Design review of a minibinder for a Pseudidiomarina aestuarii transferase

A cysteine stood midway along the target strand that this 65-residue minibinder was modelled to pair with, beside a helix rich in small, nonpolar side chains. The target was a 4'-phosphopantetheinyl transferase family protein from Pseudidiomarina aestuarii, possibly a single domain of it. All structures and effects on binding described here were computed by a prediction model, and none was measured in a laboratory.

Target sequence: MIKRKAEYLAARIVVKQALSALGLEVAQQQVSIAKDRSPVWPKDIIGSISHTQDFAVCCVTRAAEISLIGVDSELILSAPAARSLAAEIHNETELKLMTDAGFSEAVGTSIIFSAKESLYKALYPVVCCYFGFEQARVSQLDLQRSRLTLTLCRSFASQHGLASDYTIQFSIKGTLVHTLLLQS

Starting binder: MRRRRRLVEVVIVMLDKDGDPLVMIADIYVDDDDVDAENSRARYIWIRADGSVEVRDGRFDLNPD

The binder's first strand extended the target's sheet, with binder V11, V13 and L15 forming backbone hydrogen bonds to target V60, C58 and A56. Their side chains faced the target helix running from A10 to L22, while binder V10, I12 and M14 lay on the sheet's other face. Binder loops reached target R145 and the strands carrying Q169 and L180. A script chose the mutations, and each variant was built on and compared with the baseline, the best design up to that point. Mutations always name binder positions.

The first variant combined V13A, V30I and A37L. Binder V13 had rested against target V14, Q17 and A18, binder V30 had grazed target I66 and S184, and binder A37 had touched target Q169. The variant ranked better and became the baseline. Alanine kept the valine's partners and its backbone bond to target C58, so a methyl group appeared sufficient under the helix. The new I30 reached target E65 and S184, and L37 stayed on target Q169. Any of the three could have supplied the gain.

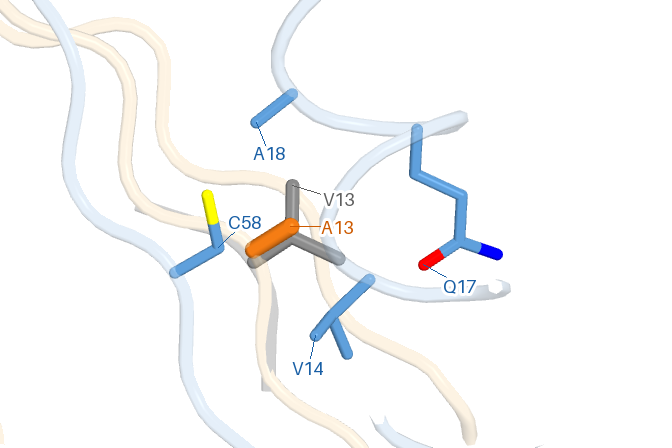
V13A beside target V14, Q17, A18 and C58, with the old side chain gray, the new one orange and target residues blue. Each close-up shows one of several predicted models, with close polar atoms joined by dashes; the description keeps to bonds found in a majority of the models.

Next came A13G, L15E and L37I, replacing residues that touched the target helix at V14, Q17 and A18, the same helix at A10 and I13, and target Q169, respectively. Predicted affinity fell sharply. G13 and E15 kept their backbone bonds but lost the helix, whereas I37 still met target Q169. Giving up neighboring nonpolar contacts together probably hurt, and glycine may also have loosened the strand.

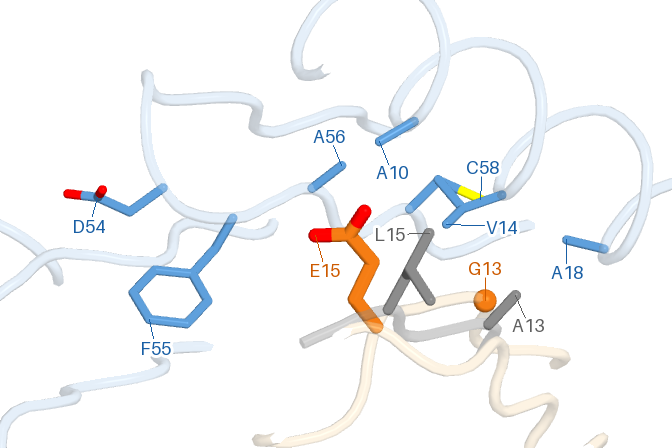
A13G and L15E with target A10, V14, A18, A56 and C58.

V8P, E9D and L15F were tested together. Binder V8 had lain against target A63, E65 and I66, binder E9 had bonded through its backbone to target T61, and binder L15 had covered target A10 and I13. This was a poorer predicted binder. P8 made only glancing contacts, D9 kept the backbone bond, and F15 touched target A10 but no longer I13. Weaker packing at both ends of the strand was a plausible cause.

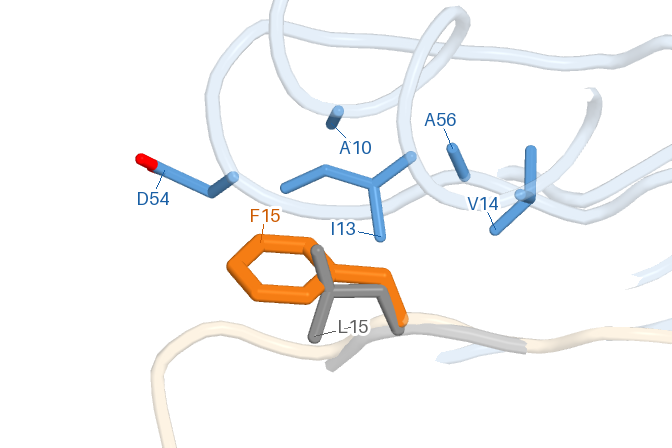
L15F near target A10, I13, V14 and A56.

Another variant carried I12Y, V35I and E38L. Binder I12 had sat on target C59, binder V35 on target L182, Q183 and S184, and binder E38 had formed a salt bridge with target R145. It ranked far worse. The binder shifted, leaving Y12 on target V57, I35 largely detached and L38 beside target Q169. Leucine could not replace the charge pairing, and tyrosine may have been too bulky for the isoleucine's place.

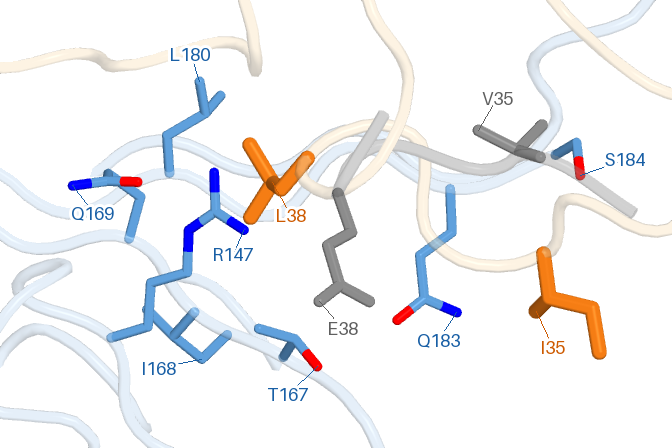
V35I and E38L near target Q169, Q183 and S184, with the old binder laid onto the new pose.

V11G, I12L and A13L altered the middle of the pairing strand, where binder V11 met target A18, A21 and L22, binder I12 met target C59, and binder A13 sat under the helix. The combination was predicted to destabilize the complex severely. No reliable binding arrangement emerged, so new contacts could not be read. Removing the valine's side chain and two beta-branched residues, which favor strands, may have undermined the pairing.

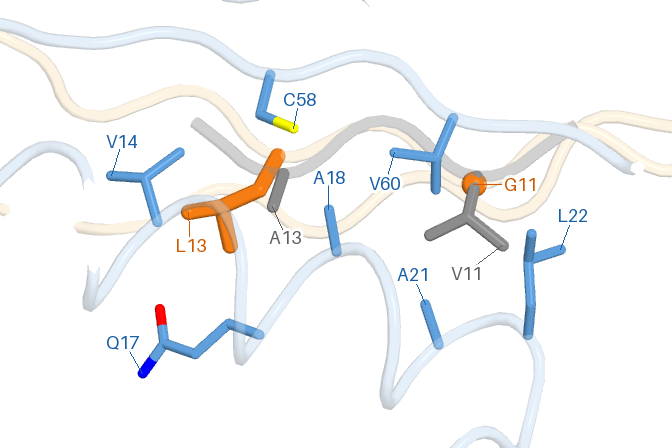
A13L and V11G with target V14, Q17, A18, A21 and L22.

E9Q, L15R and N63S changed the residue bonded to target T61, the leucine on target A10 and I13, and an asparagine against target K173. The set was predicted to be harmless, ranking about level with the baseline, which was retained. Q9 and R15 preserved their backbone bonds, although R15 lost the helix contacts, and S63 added a hydrogen bond to target S171. The leucine's packing therefore seemed dispensable, unless the new bond offset its loss.

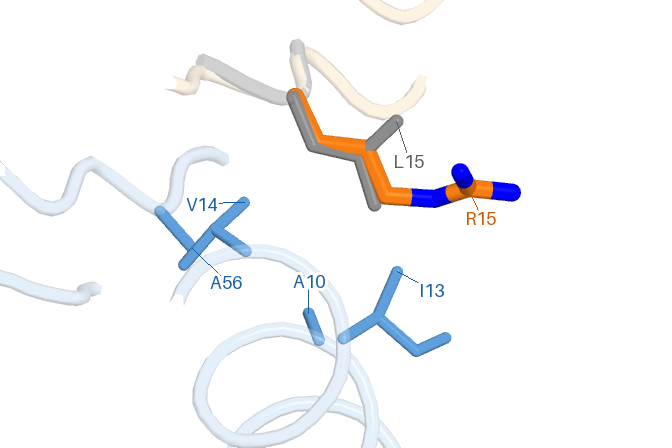
L15R beside target A10, I13, V14 and A56.

In the variant with V8L, V23S and F60P, the original residues had respectively contacted target A63, E65 and I66, brushed target Q17 and A21, and leaned on target L180. The result was a much poorer predicted binder, which the model could not place with confidence. Losing the aromatic ring on target L180, or disturbing the binder's fold with serine and proline, could have been responsible.

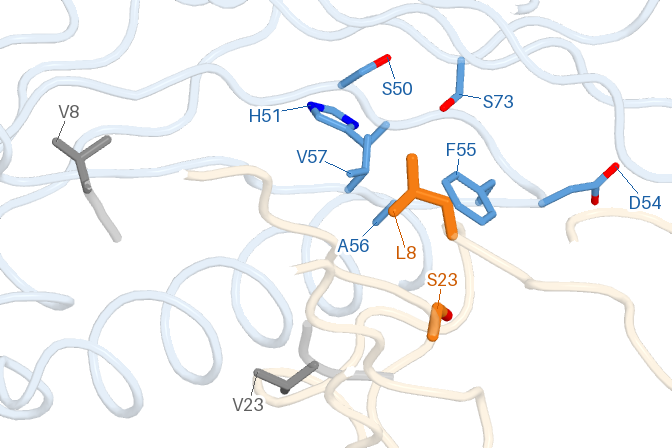
V8L and V23S with target H51, D54, F55, A56 and V57, the variant laid onto the earlier design's pose.

I12V, I30M and L37I exchanged nonpolar residues that had touched target C59, target E65 and S184, and target Q169, in that order. Predicted affinity dropped steeply. The strand apparently slid by two residues: V12 now met target F55 and V57, and binder L7 took over the bond to target T61. M30 moved to target L182, and I37 lost steady contact. Even conservative changes seemed able to upset the alignment, perhaps because backbone bonds alone distinguish poorly between registers.

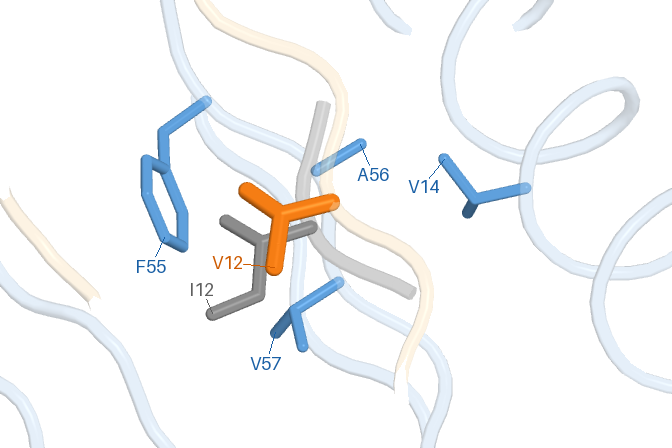
I12V near target F55, A56 and V57, with the old binder laid onto the new pose.

The script then made L15V, V35G and E38R. The old side chains had met target A10 and I13, target L182 through S184, and the positive charge of target R145. The variant ranked worse. V15 touched target A10 and V14, G35 traded its packing for a backbone bond to target R147, and R38 sat close to target R145. Charge repulsion and the missing V35 side chain likely outweighed a new salt bridge from binder D36 to that arginine.

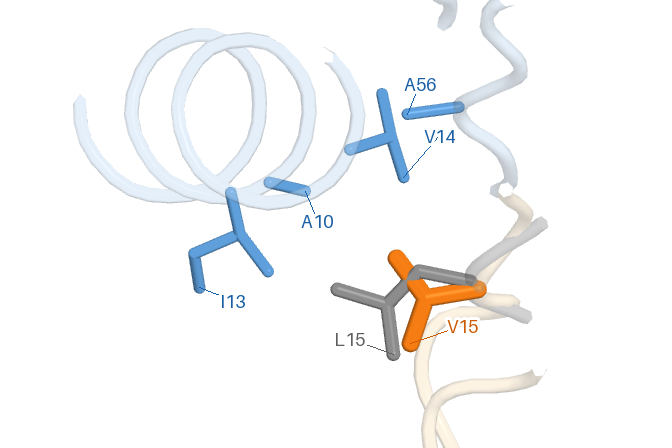
L15V with target A10, I13, V14 and A56.

A49S, D57E and D65P involved two binder residues without lasting target contacts and one, D65, that only skimmed target K173. Predicted affinity was essentially unchanged, and the baseline stayed. None of the replacements engaged the target consistently, which fitted their positions outside the core of the interface.

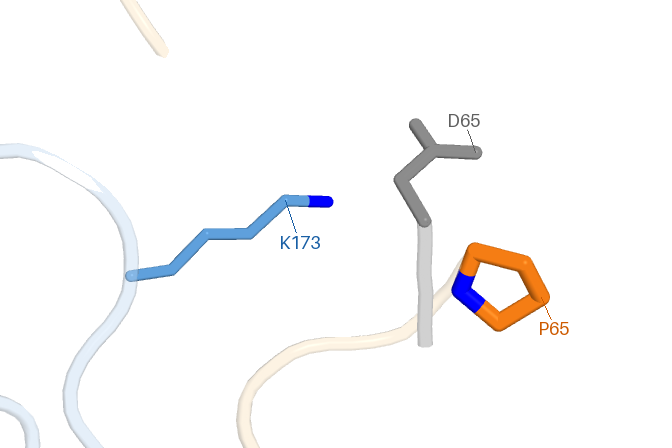
D65P near target K173.

I12A, I30T and D33N followed. Binder I12 had covered target C59, binder I30 had met target E65 and S184, and binder D33 had made a backbone bond to target S184. Together they were predicted to be very harmful. A12 still touched target C59, T30 kept only target S184, and N33 lost the bond. The smaller side chains probably buried less nonpolar surface, even where a contact survived.

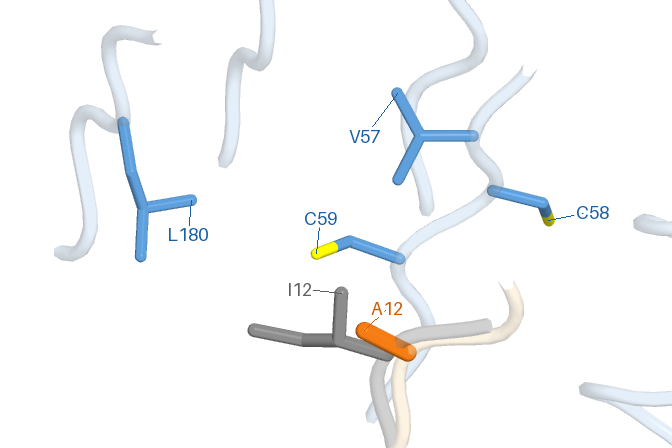
I12A with target V57, C58, C59 and L180.

A13L returned alongside D16N and I25Q. The alanine had faced target V14, Q17 and A18, binder D16 had touched target F55, and binder I25 had touched target A21. This variant ranked much worse. L13 and N16 retained their predecessors' partners, but Q25 scarcely reached target A21, and binder R6 and V8 lost contacts around target E65. Leucine may have crowded the space under the helix, although a polar residue at binder position 25 was an equally possible cause.

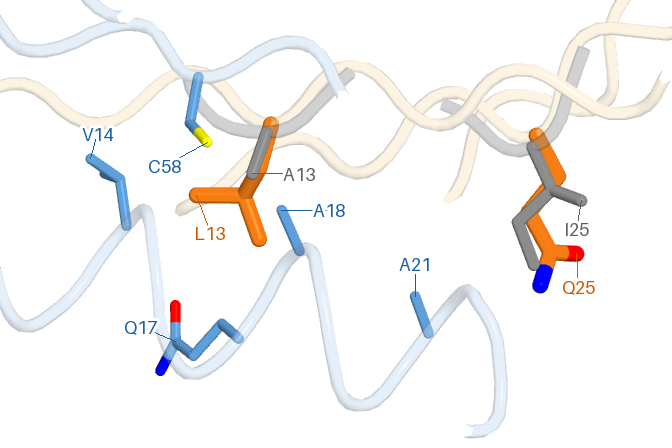
A13L and I25Q beside target V14, Q17, A18 and A21.

R6G, E9K and A13S replaced binder residues lying against target E65, bonded to target T61 and tucked beneath the helix, respectively. Predicted affinity fell a long way. The strand slipped by two residues, so that K9 took the former place of binder V11 at target A21, L22 and V60, while S13 paired with target A56. G6 made only faint contacts. Serine may have suited the largely nonpolar space beneath the helix too poorly to hold the register.

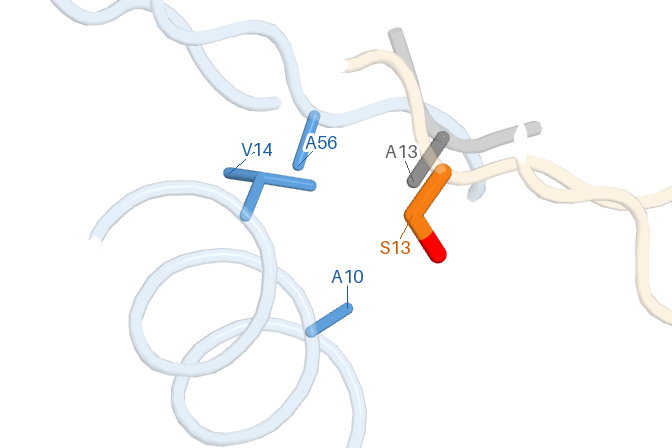
A13S near target A10, V14 and A56, with the old binder laid onto the new pose.

A13Q, D33N and L62D removed the methyl facing target V14, Q17 and A18, the aspartate bonded to target S184, and a leucine resting on target Q169, S171 and L180. They were predicted to destabilize the complex greatly, and no dependable pose was found. A long polar side chain under the helix and a charge beside target L180 were both likely liabilities.

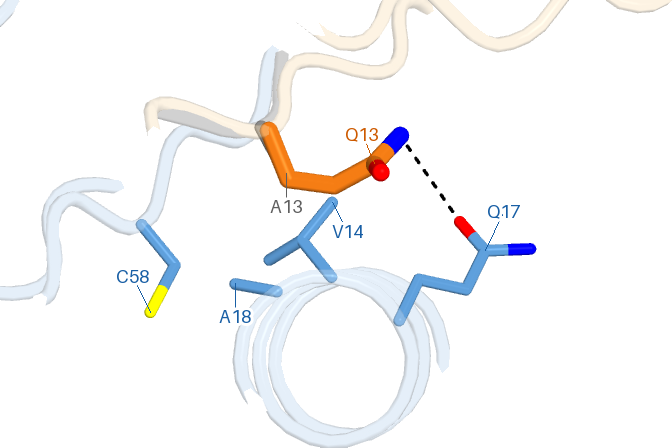
A13Q with target V14, Q17, A18 and C58.

V10F, L37N and L62N changed the binder valine on target T61 and L182 and the two binder leucines around target Q169. The design ranked far below the baseline. Its position on the target was again uncertain. Phenylalanine may have overfilled the valine's space, while the asparagines would have supplied little of the leucines' nonpolar surface.

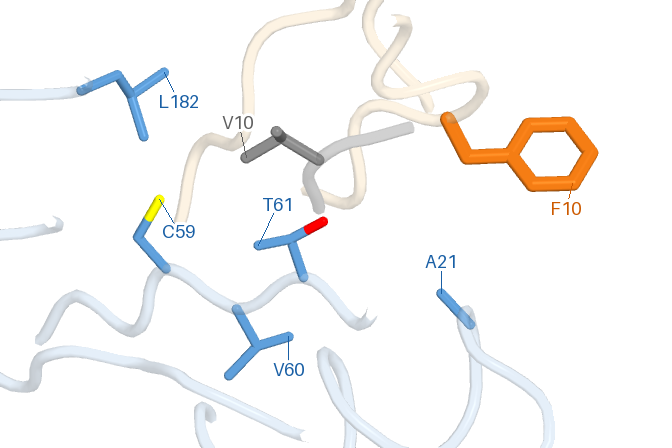
V10F near target C59, T61 and L182, with the variant laid onto the earlier design's pose.

E9P, P21Q and D34R were then combined. Binder E9 had bonded through its backbone to target T61, binder P21 had lightly touched target Q17, and binder D34 had no consistent partner. Predicted affinity rose, and all three mutations entered the baseline. P9 kept the bond, presumably through its carbonyl, since proline has no amide hydrogen. Q21 formed a hydrogen bond with target Q17, and R34 stayed clear of the target. The new bond or a stiffer strand entrance may have helped, but neither was tested alone.

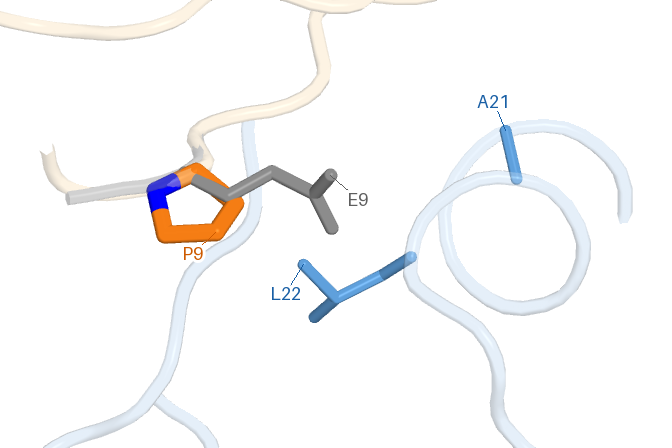
E9P beside target A21 and L22.

On that baseline came L37R, I47V and D65L. Binder L37 had touched target Q169, binder I47 had grazed target Q17, and binder D65 now held a salt bridge with target K173. The variant was a poorer predicted binder. R37 added a bond to the backbone of target F170, V47 lost contact, and L65 touched target F55 and made a backbone bond to target K173. These gains apparently did not repay the lost salt bridge and the separation of binder V10 from target T61 and L182.

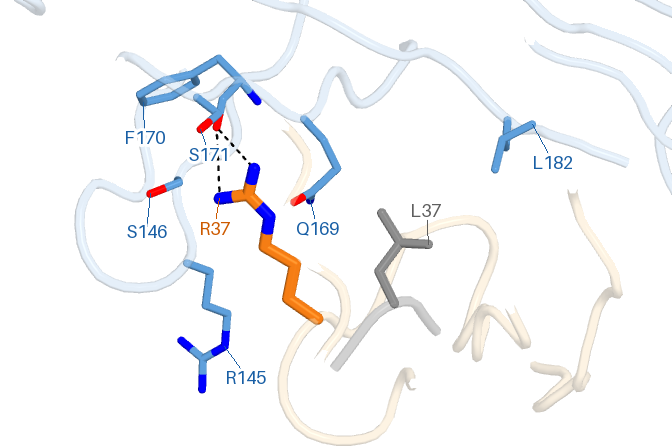
L37R among target R145, Q169, F170 and S171.

The best design overall carried V13A, V30I and A37L together with E9P, P21Q and D34R. It ranked far better than the starting binder, and its interface was predicted with confidence.

Final binder: MRRRRRLVPVVIAMLDKDGDQLVMIADIYIDDDRVDLENSRARYIWIRADGSVEVRDGRFDLNPD

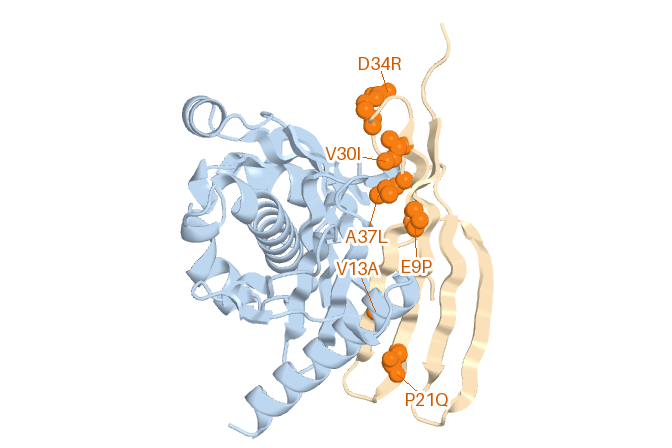
The final complex, with the target pale blue, the binder pale orange and side chains that differ from the start as orange spheres.

Because mutations always came in threes, the preferences at individual positions remained inferences. Above all, the predictions favored a binder strand held in register along target A56, C58 and V60. On the helix side, they favored valine at binder position 11 and a small nonpolar residue at 13, where alanine served and every variant with glycine, serine, leucine or glutamine ranked far worse. Position 15 appeared more permissive, tolerating arginine in one combination. On the other face, they favored valine at binder position 10 and isoleucine at 12, over target C59; every variant that replaced either fell far behind.

Around that strand, the predictions favored nonpolar binder residues at 25 for target A21, at 30 and 35 for target L182 through S184, and at 37, 60 and 62 for target Q169 and L180. Proline at binder position 9 and a glutamine at 21 facing target Q17 were worth keeping as a pair, as were acidic residues at 38 and, less firmly, 65, near target R145 and K173. The changes to avoid were glycine or extra bulk in the middle of the pairing strand, polar replacements for binder L62, and a positive charge next to target R145.